The surface covered by this binder lies on the BZ3500_MvSof-1268-A1-R1_Chr1-3g01718 protein of Microbotryum, and comprises beta strands, one side of a helix and several loops. The binder, a 92-residue miniprotein, meets it with a strand, a loop and a helix of its own.

Target sequence, possibly a single domain: MLMGSLDCLSHGLKLPATAQLVYCSGQIHSENGPGGTVVVQGSTADKTKMIIGNLEKVLKAGGSSLTQLVKVNIYITSFDFFGEMNEIYNELIPNPKPPRTCVCVKDLPFGAQIEIECTGWTED

Starting binder: GPRRPGMIFIISPQGPLLDANGEPIEPVVLTMEPDEDPDEVLRKLRRLQREQRRKFEEAIAVRDSENLRAGLAQLERDFRRVREIIEAEKRQ

Computed backbone of the complex, before any changes:
Amino acid sequence: MLMGSLDCLSHGLKLPATAQLVYCSGQIHSENGPGGTVVVQGSTADKTKMIIGNLEKVLKAGGSSLTQLVKVNIYITSFDFFGEMNEIYNELIPNPKPPRTCVCVKDLPFGAQIEIECTGWTED
Amino acid sequence: GPRRPGMIFIISPQGPLLDANGEPIEPVVLTMEPDEDPDEVLRKLRRLQREQRRKFEEAIAVRDSENLRAGLAQLERDFRRVREIIEAEKRQ
């Protein structure tokens, strides 16, 4: 669901009629290390910043951006992380915020605590 | 039938993984134009999946790791998800 007035939904900056949808695979808080991919250590805030940076790179590869989000899905392994994750999310994701779902799951790849996936849009 | 938007699917490793040459494994980008036959897109998807799988298998052969194996498993799940989206478009 897009934010904004009904006028914005029809003609606004939120989703032009000619927009393409950009489906991005999910990202975790990982980086390259000497033995391959490593899960970044640190606070929930540090991890969330890493994930959103990784998402931005994937969106840009599709010609999209953090200002052109349609939907965000968040997967966490404990709700203990939610408050701090949400603070960073609200800081880094531009307004208007896209529709968002957050669910708690048993496990994530590589032992990650947080994974975020998104769908963006772009104009041709 | 109703118009559908063009779609761009970006299938990226979760975090940077390295190929057999030590270079980052790049995202796979697949485009479906509004008028494109979904069966043609599915054929492209299968080709891209085989190519990306081969890249992972070659990397594992050179430098096996839990991260590369997990990355391969995640790759297969992502391709399956994209296939499901494209197949849903056939019903429209």

Every structure here is modelled, and every verdict on binding comes from a computed assessment of the interface, not from measurement. Replacements are always in the binder, and each candidate is built on and compared with the baseline, the best design so far.

We begin with I10Y, in the binder's first strand. I10 pairs its backbone with target Y23 and S25, while its side chain rests against V22, V58, A61 and G62. The candidate ranks far worse, and no reliable binding mode emerges. The hollow between the target's strand and helix is probably too small for an aromatic ring.

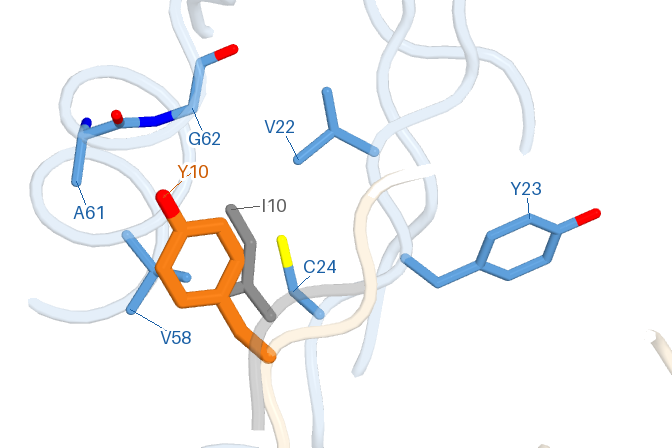
I10Y near target V22, V58 and A61, with the old side chain gray, the new one orange and target residues blue, as in all close-ups. Each close-up shows one of several predicted models, with close polar atoms joined by dashes; the text follows the consensus of the predictions, so the two can differ.

Next door, I11Y replaces a residue that only grazes target S25. The predicted effect is negative, and the binder cannot be placed with confidence. So faint a contact explains little; tyrosine may disturb the binder's own packing.

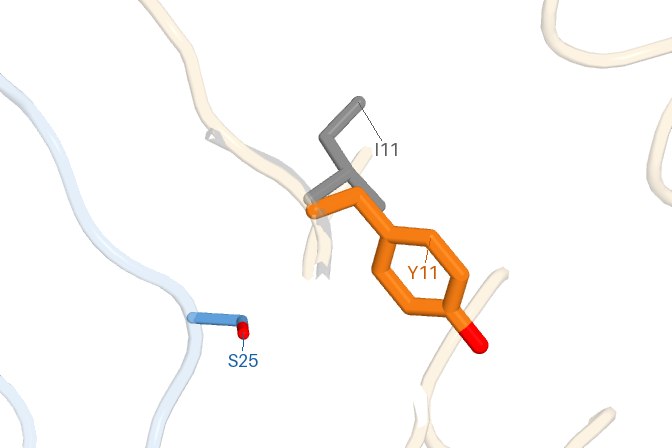
I11Y beside target S25.

P5E changes a loop proline that leans on target L21. The calculation strongly disfavors it and yields no trustworthy complex. A carboxylate is costly to strip of water and presumably makes a poor partner for leucine.

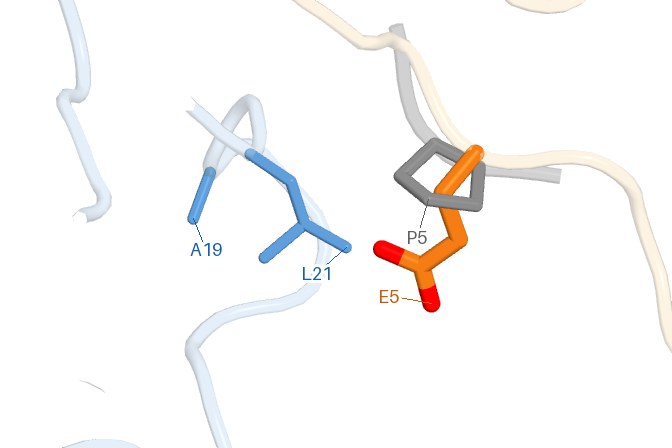
P5E with target A19 and L21.

The next candidate combines Q14T and I85P. In the loop, Q14 touches target I28 and hydrogen-bonds to E115; in the second helix, I85 lies against target Y23. This is a much poorer predicted binder, with no dependable pose. Threonine has less reach than glutamine and proline tends to break helices, so either could be responsible.

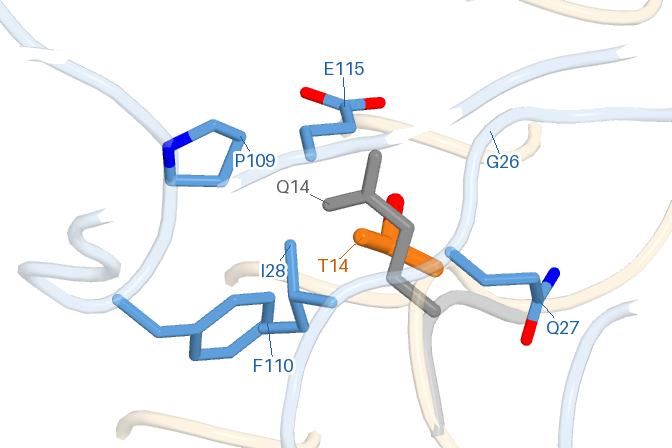
Q14T among target I28, F110 and E115.

P5L and I10V together alter the contact with target L21 and the side chain facing V22, V58, A61 and G62. The pair ranks better and becomes the baseline. L5 still meets L21, while V10 keeps the backbone pairing and touches C24, V58 and A61. Binder P13 and D78 gain hydrogen bonds to target Q27 and S25, respectively. Both sites stay nonpolar, and valine may let the strand settle more snugly, but the credit cannot be divided.

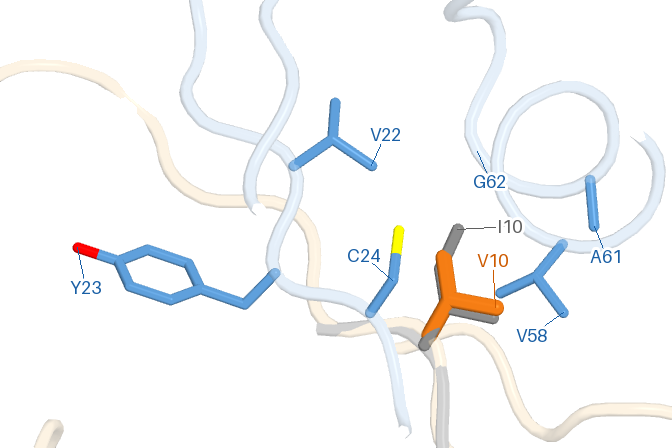
I10V with target V22, C24, V58 and A61.

D78Q changes the helix aspartate that now hydrogen-bonds to target S25. It is predicted to be highly deleterious, leaving the binder's position uncertain. The bond may depend on a short, charged acceptor, which glutamine is not.

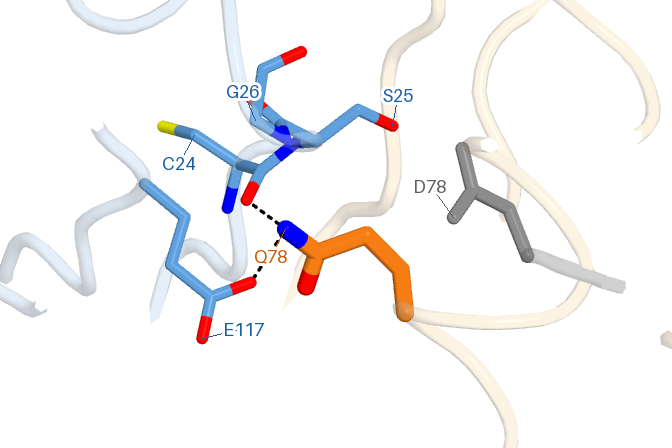
D78Q near target S25 and E117.

N67Q lengthens a helix residue that contacts target F110 and hydrogen-bonds to the backbone of T37. The replacement is predicted to be neutral and is not kept. Q67 retains the F110 contact without the hydrogen bond, suggesting that this bond contributes little.

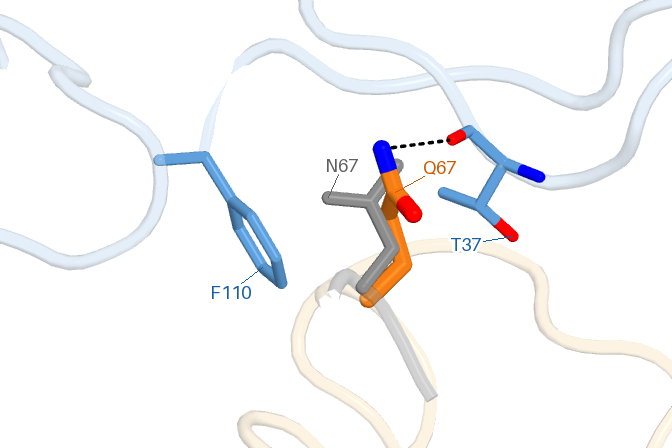
N67Q with target T37 and F110.

P16N replaces a loop proline that sits against target E31 and N32 and makes a backbone hydrogen bond to T37. The predicted effect is positive, and N16 enters the baseline. Its backbone bonds to both N32 and T37, plausibly because asparagine has the backbone NH that proline lacks. Nearby, binder Q14 gives up target E115 and engages Q27 and the backbone of I28.

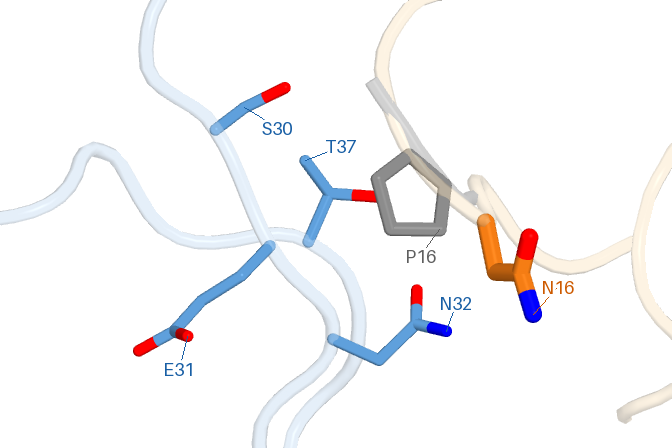
P16N beside target E31, N32 and T37.

Now consider S12K with G71E. Loop residue S12 touches target V58 and bonds through its backbone to S25, while G71, in the helix, only brushes F110. This candidate is disfavored by the calculation. K12 preserves the serine's contacts, and E71 adds a hydrogen bond to T37 and packing on T37 and F110. However, binder Q14 and L17 lose contacts with T37, and binder R77 loses its salt bridge to target E115. The glutamate may compete with the binder's own loop, though lysine could share the blame.

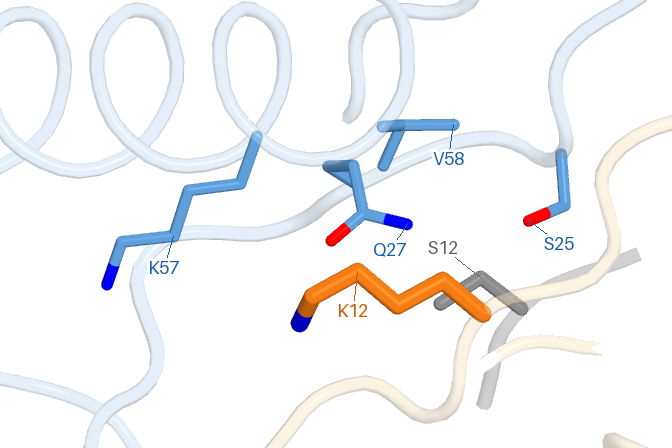
S12K with target S25, K57 and V58.

I11L and G15D change the strand residue skimming target S25 and a loop glycine whose backbone bonds to target S30. The combination ranks far worse. L11 remains marginal, while D15 forms a salt bridge with target K57 and a backbone bond to T37, a partner that binder Q14 loses. Perhaps the loop needs glycine's conformational freedom, or the strand needs its isoleucine. Either way, a new salt bridge does not guarantee improvement.

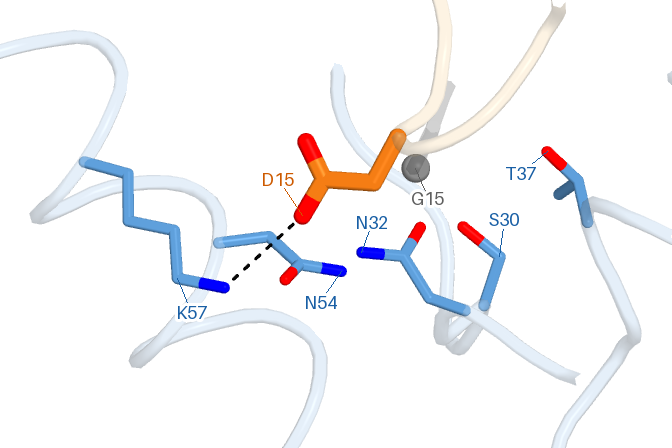
G15D among target S30, T37 and K57.

I8S concerns a strand residue that packs against target Q20 and V22 and pairs with the backbone of L21 and Y23. The result is a far poorer predicted binder. Serine keeps the pairing but loses the packing, so backbone hydrogen bonds appear insufficient without a nonpolar side chain over V22.

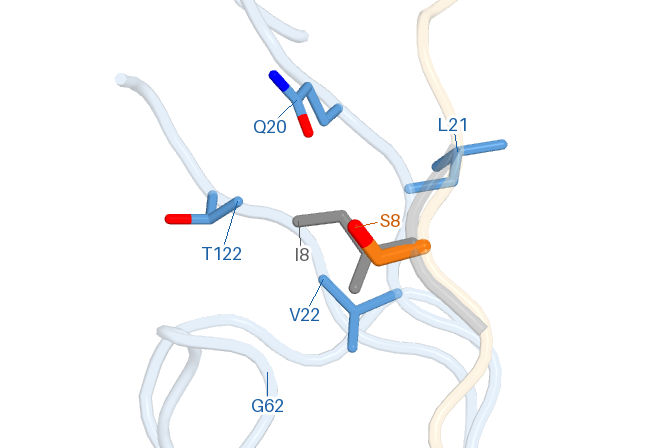
I8S near target Q20 and V22.

Q14A trims a residue that now hydrogen-bonds to target G26, I28 and T37 and lies against Q27, I28 and F110. The candidate ranks worse. Alanine holds only the I28 packing, probably because a methyl group can neither span these loops nor hydrogen-bond to them.

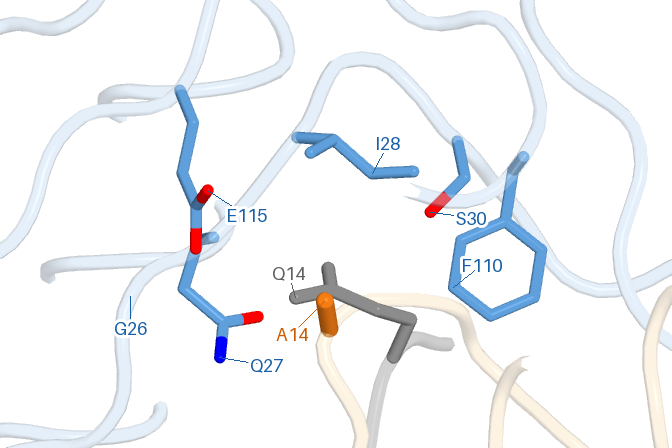
Q14A with target G26, Q27, I28 and F110.

Q14D puts a short acid into the same network around target G26, I28 and T37. The predicted effect is strongly negative. D14 finds no stable partner, the binder shifts, and binder S12 loses its bond to target S25. Aspartate cannot donate hydrogen bonds as glutamine's amide does, and its charge may be unwelcome near backbone carbonyls.

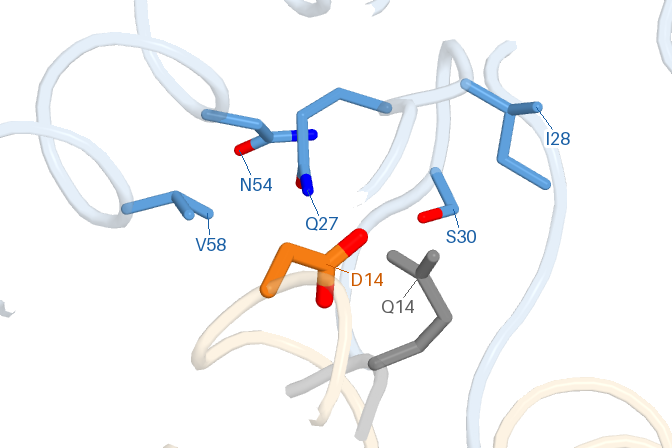
Q14D near target Q27, I28 and S30, with the old binder laid onto the new pose.

V10T swaps a methyl for a hydroxyl in the strand side chain resting on target V58 and A61. It is heavily disfavored by the calculation, and no convincing pose is found. Because threonine and valine are nearly the same shape, the likely cost is burying a polar group in a nonpolar hollow.

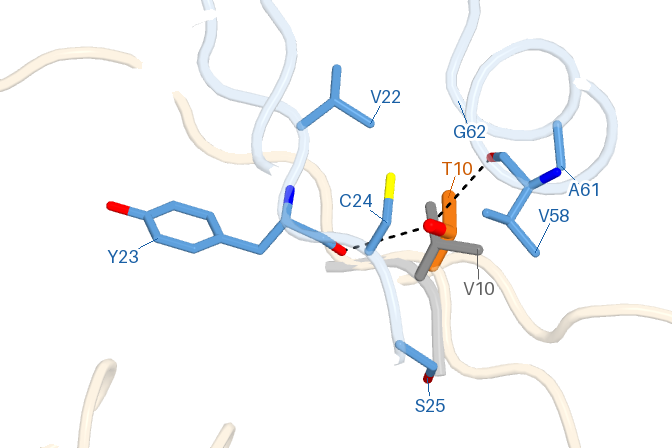
V10T with target V22, V58 and A61.

A73I enlarges a helix residue with no consistent target contact. The candidate ranks far better and becomes the baseline. I73 makes no such contact either, but binder N16, L18 and Q74 gain interactions with target T37, G35 and E115, respectively. The effect looks indirect: isoleucine may brace the binder internally, although the contacts do not establish this.

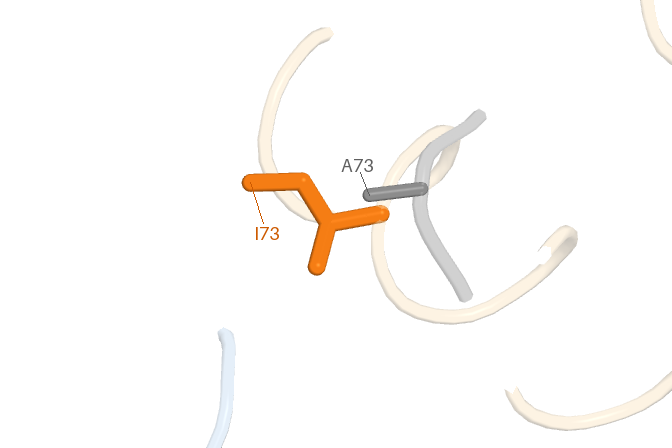
A73I, with no target residue close enough to be drawn.

I8L moves the branch point of the strand side chain lying on target Q20 and V22. It ranks about the same, and isoleucine stays. Leucine maintains the backbone pairing and packs on V22 and G62. Set beside serine, this suggests that nonpolar bulk matters more here than exact shape.

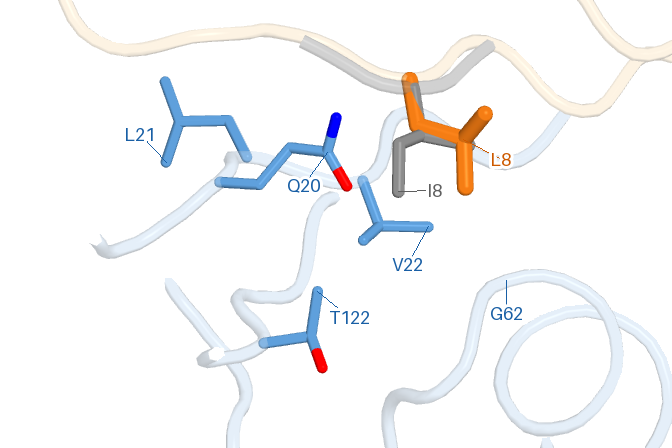
I8L with target Q20, V22 and G62.

V10A with L17F alters the valine on target V58 and A61 and a loop leucine that both packs on and bonds to target T37. The pair is predicted to be severely deleterious. A10 stays paired and touches C24, but no longer reaches the target helix. F17 gains F110 and loses the backbone bond to T37, while binder Q14 loses its bonds to G26 and I28. An underfilled hollow, a rearranged loop or both could account for the result.

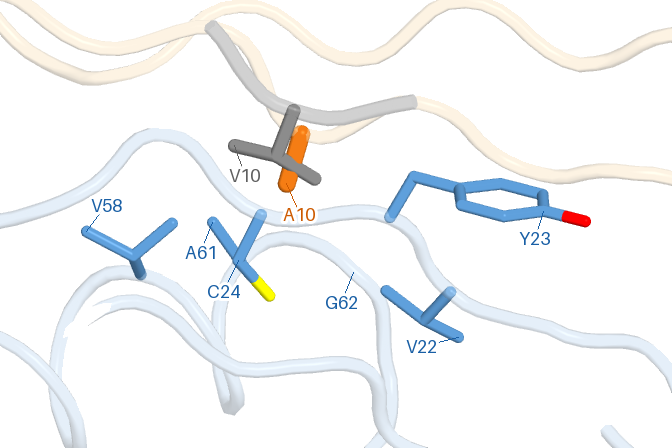
V10A among target C24, V58 and A61.

The best design overall carries P5L, I10V, P16N and A73I. It ranks far better than the start, and its interface is predicted with confidence.

Final binder: GPRRLGMIFVISPQGNLLDANGEPIEPVVLTMEPDEDPDEVLRKLRRLQREQRRKFEEAIAVRDSENLRAGLIQLERDFRRVREIIEAEKRQ

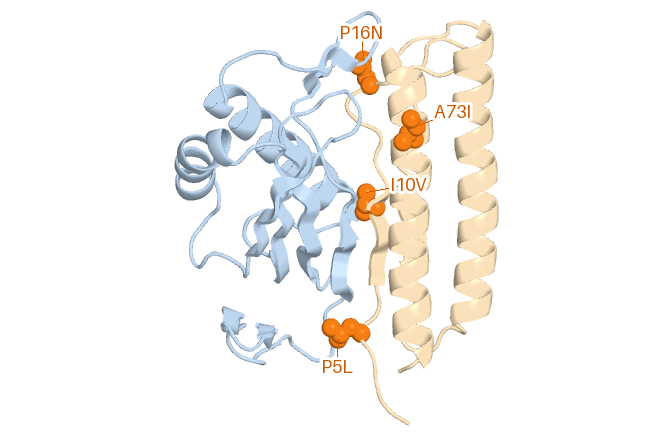
The final complex, with the target pale blue, the binder pale orange and side chains that differ from the start as orange spheres.

For this target, the predictions favor a binder strand paired along target L21 to S25 and backed by aliphatic side chains. Binder position 10 does well with valine against target V58 and A61, position 8 takes isoleucine or leucine over V22, and position 5 suits a nonpolar residue beside L21. Polar replacements at these sites, and an aromatic ring at 10 or 11, are best avoided.

In the binder's loop, the predictions favor glutamine over shorter residues at 14, reaching target G26 to I28, and asparagine at 16, facing N32 and T37. In the helix, they favor aspartate at 78 beside target S25 and isoleucine at 73, away from the interface, while 67 accepts either amide against F110. Binder R77 and R81 form modelled salt bridges with target E115 and E117, though their importance is untested. Added charges call for caution, since the candidates that gain contacts through them while disturbing the loop's hold on target T37 are poorer predicted binders.